Scientist: How does a nanobody grip a site made largely of nonpolar side chains on β-strands, bordered by loops and exposed backbone? That is the problem this PAS domain-containing protein from an Actinomycetes bacterium poses.

The target is: MSNLATPAFLVGLDGTLVFYNEAAAELLGVGFEEAGPMAAEEWAGRFDPVGIEGEDVPLDELPLGIALIEGRPAHRALRIRAATGEVQTIEATAFPIVGHEGRSGAIAIFWSVAS

The starting nanobody is: DVQLVESGGGLVQAGGSLRLSCAASGFTLGYYLMYWGRQAPGKGREWVSGIEVNRGLTAYASSVKGRFTISRDNAKNTLYLQMNNLKPEDTALYYCVKIDPYSIIGSNSGDEFEYWGQGTQVTVSS

Predicted complex (target, then binder):
């Protein structure tokens, strides 16, 4: 049994990746210590989140984008590309995060979907 | 000591209803997320519904939207899942999860960013 912790991916208000935990690293194929912070277009290009049929999904239609722009939770199935090149189907749910000055970004939780 | 205890599962005929509860204890007030997941025999985990506690914003998987309602009673520190029009495909072990987004940065063994309940079985007969 792999890690039972929920994979999590945090972004700031501008979509910049701030952190992801070790459970997410297992799905993404690279640890956050190595990958570091990334702008939204950079992590989107690197992990290539697309629809389950391979269709393009604009950043503002991804769960994280909806959470950041519309301020509401969102859930959908996606495909992502791990740093190893491996494609995985995941379910992702994102929520806006409330911080010191109101919204402070968003968190996505996700995990792989077997077949 | 954080604990999540699910209850309300059972055997029900298709078309029936159940209300699951997730009683939470052992943590202070603050910002956090909660969700219901489920796992059917021989299948992977499936996210069902979640809630952002501060503003009460909710989201649902497409397979349950319109049939299930997530809610929270802050006075009882309890999360609910009202399940209506149940189908055999809803048969699974249902579990609740608490996530503290502020604890997820720099995770360590002394500060838990998520907690899981033991689950409650829901079985829907045709």
């Amino acid at each position: 049994m792999s890690n039972l912790a929920t994979p999590a991916f945090l972004v700031g208000l501008d979509g910049t990746l701030v952190f992801y935990n070790e459970a997410a690293a297992e799905l993404l194929g690279v640890g956050f210590e190595e990958a570091g912070p990334m702008a939204a277009e950079e992590w989107a290009g690197r992990f290539d989140p697309v629809g389950i049929e391979g269709e393009d999904v604009p950043l503002d239609e991804l769960p994280l984008g909806i959470a950041l722009i519309e301020g509401r939770p969102a859930h959908r199935a996606l495909r992502i590309r791990a740093a190893t090149g491996e494609v995985q189907t995941i379910e992702a749910t994102a929520f806006p995060i409330v911080g010191h000055e109101g919204r402070s970004g968003a968190i996505a939780i996700f995990w792989s979907v077997a077949s | 000591d954080v604990q999540l205890v699910e209850s309300g599962g059972g055997l029900v005929q298709a078309g029936g209803s159940l209300r699951l509860s997730c009683a939470a204890s052992g943590f202070t007030l603050g910002y956090y997320l909660m969700y219901w997941g489920r796992q059917a025999p021989g299948k992977g985990r499936e996210w069902v519904s979640g809630i952002e506690v501060n503003r009460g914003l909710t989201a649902y998987a497409s397979s349950v939207k319109g049939r299930f309602t997530i809610s929270r009673d802050n006075a009882k520190n309890t999360l609910y899942l009202q399940m209506n029009n149940l189908k055999p495909e809803d048969t699974a072990l249902y579990y609740c999860v608490k996530i503290d987004p502020y604890s997820i940065i720099g995770s360590n063994s002394g500060d838990e960013f998520e907690y899981w309940g033991q689950g409650t079985q829901v079985t829907v007969s045709s």

Colleague: All structures and binding changes here are computed, not measured. Numbering runs sequentially along each chain, without an antibody scheme. Every replacement is in the binder, and each variant is compared with the parent sequence, the best design so far.

Scientist: What does G50R/G106L do, in CDR2 and CDR3?

Colleague: It is predicted to be very harmful. The glycines only graze target F95 and F19, respectively, and the variant has no reliable pose. Large side chains may not fit there, though either could be responsible.

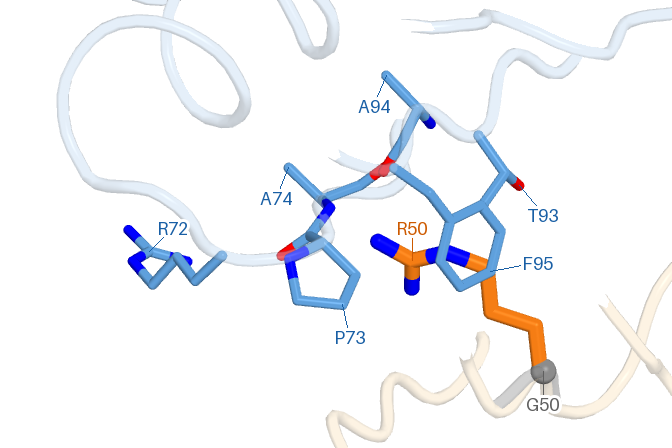
G50R is laid onto the earlier pose near target P73, T93 and F95, with the old side chain gray, the new one orange and target residues blue. Throughout, dashed lines are the polar contacts of just the one model drawn; the text counts only contacts that most of the models share.

Scientist: And G50T/Y102K?

Colleague: That variant is far less likely to bind, by the model, and cannot be placed confidently. The parent's Y102 hydrogen-bonds to the backbone of target V98. Lysine may not reproduce that, or threonine may crowd position 50.

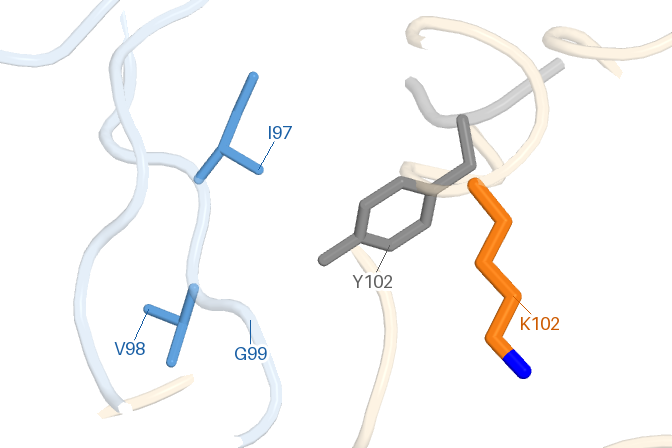
Y102K is shown with target I97, V98 and G99.

Scientist: What about Y31R/G50V, which also changes CDR1?

Colleague: It is expected to be a much weaker binder, with no dependable pose. Y31 lies against target I97 and V98 and hydrogen-bonds to the P96 backbone. Losing that ring could matter, but enlarging G50 is again a suspect.

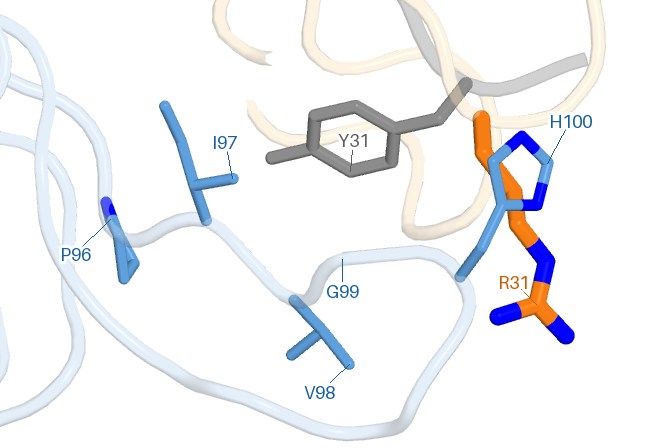
Y31R is shown with target P96, I97 and V98.

Scientist: How does F113L fare alone, in CDR3?

Colleague: It is predicted to be harmful. F113 only brushes target T6 and N21, yet leucine leaves the pose uncertain. Such light contacts explain little; the ring may support the loop's shape.

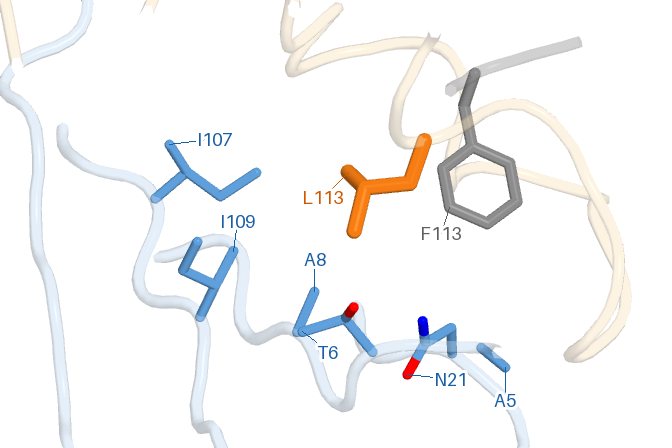
F113L is shown with target T6, A8, N21 and I107.

Scientist: And L33V/E52N?

Colleague: By the model, it is much less likely to bind. Both original side chains rest on target F95, and the variant yields no trustworthy pose. Shortening them together plausibly leaves that aromatic ring poorly covered.

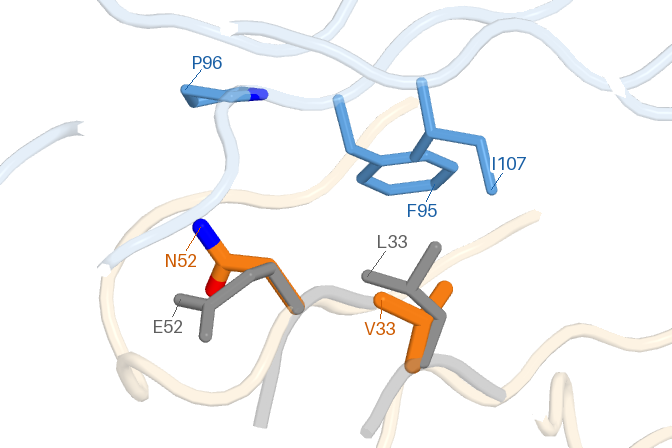
L33V/E52N is overlaid on the earlier pose beside target F95, P96 and I107.

Scientist: What happens with G50D/N54G, both in CDR2?

Colleague: The pair is predicted to be very harmful, and no convincing complex emerges. N54 has no lasting target contact to lose, so I suspect the aspartate, which would bring a charge close to target F95.

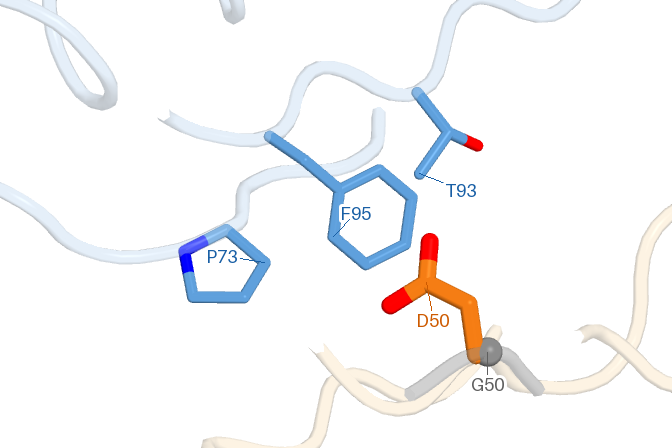
G50D is overlaid on the earlier pose near target P73, T93 and F95.

Scientist: What about I104L in CDR3?

Colleague: It is expected to be a stronger binder and becomes the parent sequence. Isoleucine touches target A8, L10 and F19; leucine keeps only F19, while framework R45 gains packing against target L4. Moving the side chain's branch may let the loop settle better, though the contacts alone don't explain the gain.

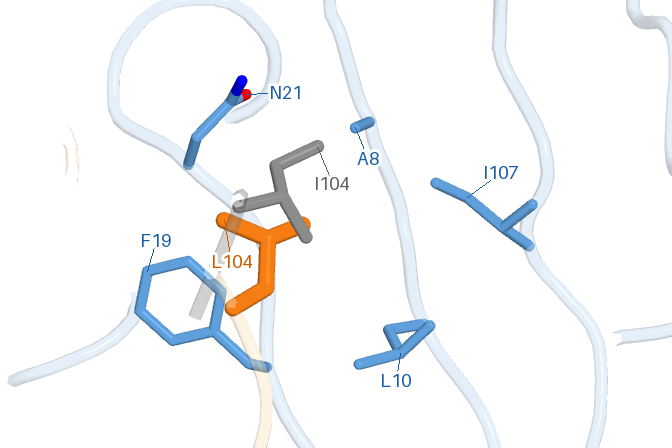
I104L is shown with target A8, L10 and F19.

Scientist: And L57S/P101S/Y102V?

Colleague: That combination is far less likely to bind, by the model, and has no reliable pose. L57 covers target P73, while P101 and Y102 cover target I97, with Y102 also bonding to the V98 and G99 backbone. Smaller side chains probably give up too much of this.

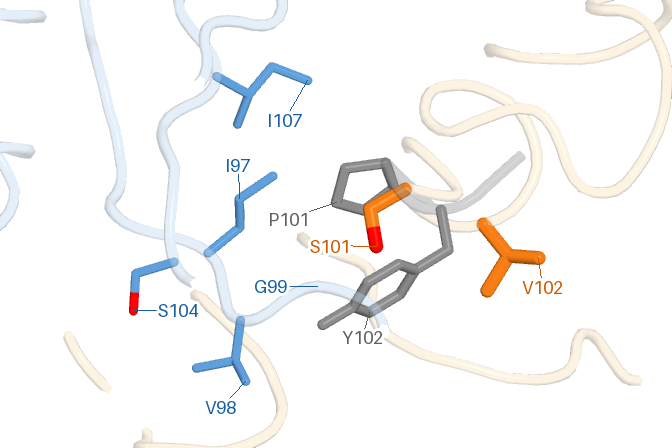
P101S/Y102V is shown with target I97, V98 and G99.

Scientist: How about I99T/Y102T in CDR3?

Colleague: It is predicted to be very harmful. Binder I99 rests against target T6, whereas threonine merely skims target I107. At 102, threonine keeps none of tyrosine's contacts, presumably for lack of reach. Binder I105 also leaves target L10, although R45 picks up target W111.

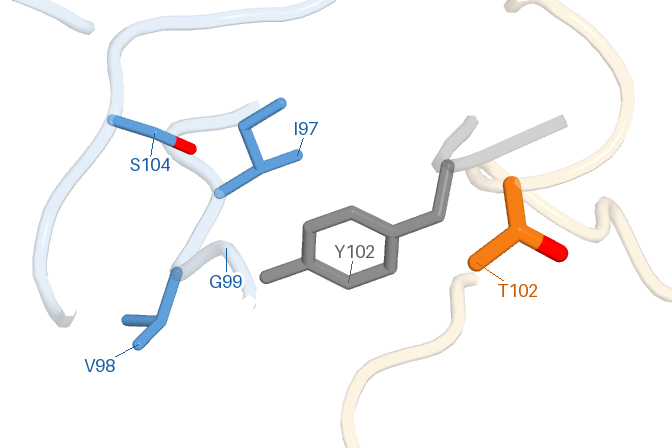
Y102T is shown with target I97, V98, G99 and S104.

Scientist: What does E52D/L57Q/G110D do?

Colleague: It is predicted to be helpful, and all three carry forward. Residue 52 shifts from target F95 to P73. Q57 keeps leucine's contact with P73, adds target R72 and hydrogen-bonds to the G71 backbone, which leucine's side chain cannot do. Position 110 makes no steady contact either way.

Binder R45 gains a backbone hydrogen bond to target W111, while Y31 loses target P96 and I97, and Y35 its bond to T6. Glutamine is an appealing explanation, but its effect isn't isolated.

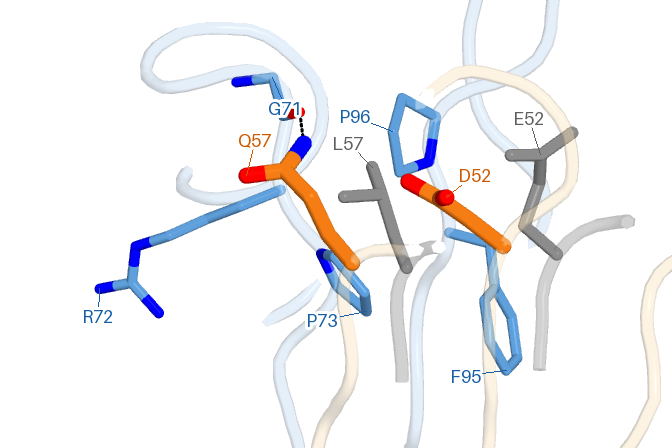
E52D/L57Q is shown with target G71, R72, P73 and F95.

Scientist: And P101Y?

Colleague: It is expected to be a weaker binder. Proline nestles against target I97 and I107. Tyrosine keeps I97 and bonds to the target V98 backbone, but loses I107, and R45's backbone bond to target W111 disappears. The new bond apparently cannot replace proline's compact fit.

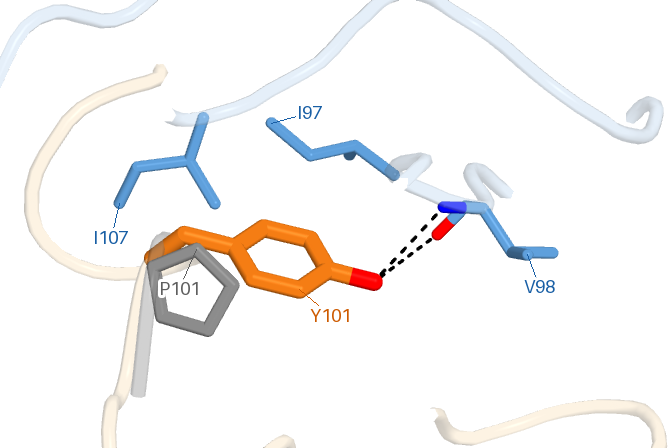
P101Y is shown with target I97, V98 and I107.

Scientist: What about T58Y/A59N/E114K, across CDR2 and CDR3?

Colleague: The model makes it much less likely to bind, with no confident placement. T58 grazes target P73 and A59 sits against it, so larger residues may crowd it. E114 hydrogen-bonds to target T6's side chain and backbone, and lysine cannot accept hydrogen bonds as a carboxylate does.

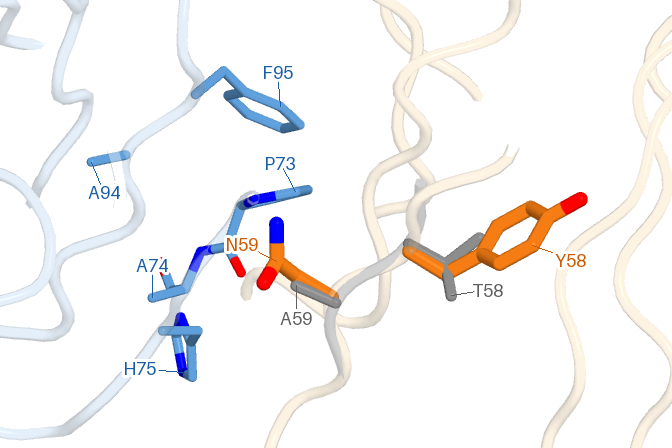
T58Y/A59N is overlaid on the earlier pose near target P73, A74 and H75.

Scientist: And G50R/Q57G/I99Y?

Colleague: It is predicted to be very harmful, again without a dependable pose. Glycine removes the side chain that engages target G71 through P73, while bulk arrives at binder positions 50 and 99, which only lightly touch target F95 and I107. Any of these could contribute.

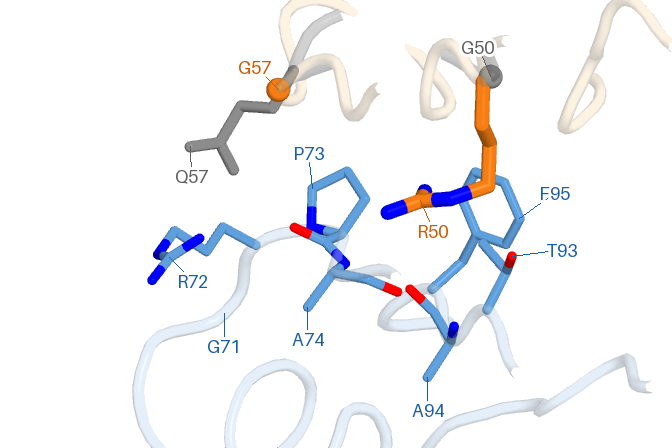
G50R/Q57G is overlaid on the earlier pose near target G71, R72, P73 and F95.

Scientist: How does N54G/R55E fare in CDR2?

Colleague: It is more likely to bind, by the model, and becomes the parent sequence. N54 only skims target V98, and R55, G54 and E55 make no steady contact. Binder Y102 gains a hydrogen bond to target S104 but leaves G99, and E114 leaves target A5. The benefit may be indirect, through loop shape or charge. It also strengthens the suspicion against aspartate in G50D/N54G.

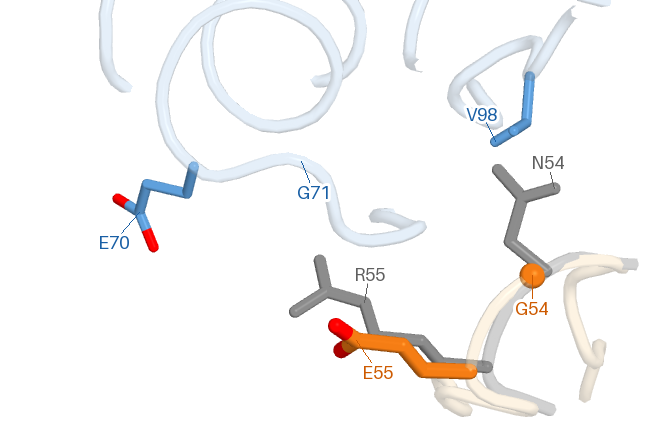
N54G/R55E is shown with target E70, G71 and V98.

Scientist: And Y35S/I105V, in CDR1 and CDR3?

Colleague: That variant is expected to be a weaker binder. Y35 lies against target I109 and W111, whereas serine only brushes F95. Residue 105 moves from target L10 to F19. Despite some gains elsewhere, R45 loses target T6 and W111, and binder E46 approaches the like-charged target E91. Smaller side chains seem to let the interface shift unfavorably.

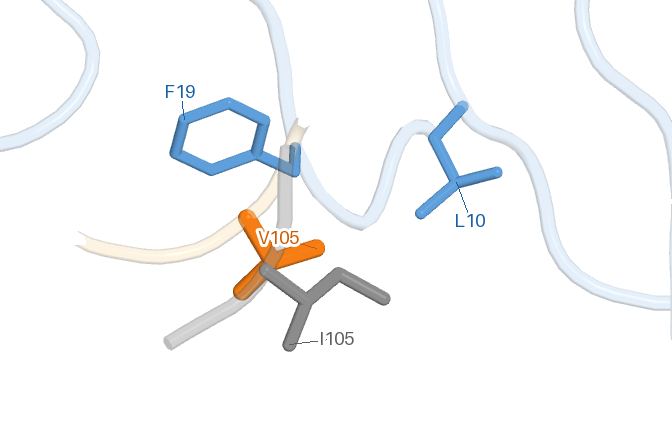
I105V is shown with target L10 and F19.

Scientist: What does P101S do alone?

Colleague: It is predicted to be very harmful. Serine scarcely reaches target I97 and I107, which proline packs against. Binder L104 picks up I107, but Y102 loses target I97 and S104, and Y35 loses W111. Together with P101Y, this suggests that proline both fills a nonpolar spot and braces CDR3.

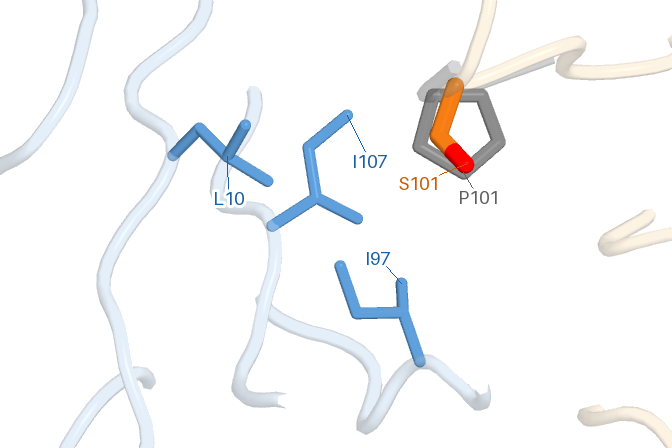
P101S is shown with target L10, I97 and I107.

Scientist: Which design comes out best overall?

Colleague: The one carrying E52D/N54G/R55E/L57Q/I104L/G110D. It has a confident predicted interface and is expected to be a much stronger binder than the start.

Its sequence is: DVQLVESGGGLVQAGGSLRLSCAASGFTLGYYLMYWGRQAPGKGREWVSGIDVGEGQTAYASSVKGRFTISRDNAKNTLYLQMNNLKPEDTALYYCVKIDPYSLIGSNSDDEFEYWGQGTQVTVSS

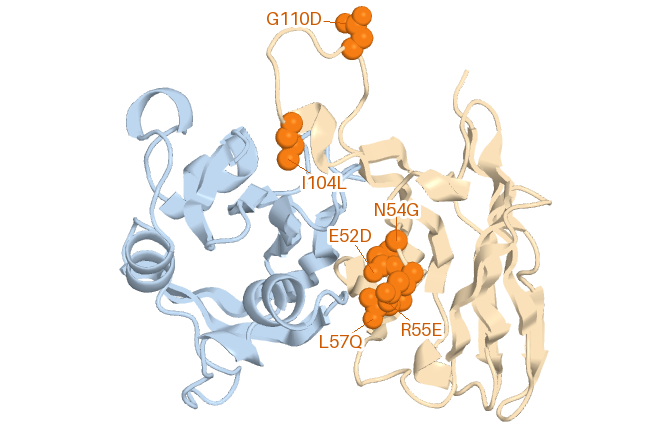
The final complex shows the target in pale blue, the binder in pale orange and side chains that differ from the start as orange spheres.

Scientist: So what does this target want from a binder?

Colleague: The predictions favor nonpolar cover for its strands. Binder L33 meets target F95, Y35 meets I109 and W111, and framework W47 meets H75, T93 and W111. In CDR3, the clearest preferences are proline at 101 against target I97 and I107, leucine at 104 against F19, and phenylalanine at 113, now against A8 and I107. Binder I105 covers target L10.

Around that patch, they favor side chains that both reach the target and hydrogen-bond: Y102 to target S104, Q57 to the G71 backbone, and R45 and E114 to T6. They argue against replacing P101, shrinking the tyrosines at 35 and 102, reversing the charge at 114 or adding a side chain at G50. Of these cautions, only the one on P101 rests on replacements made alone.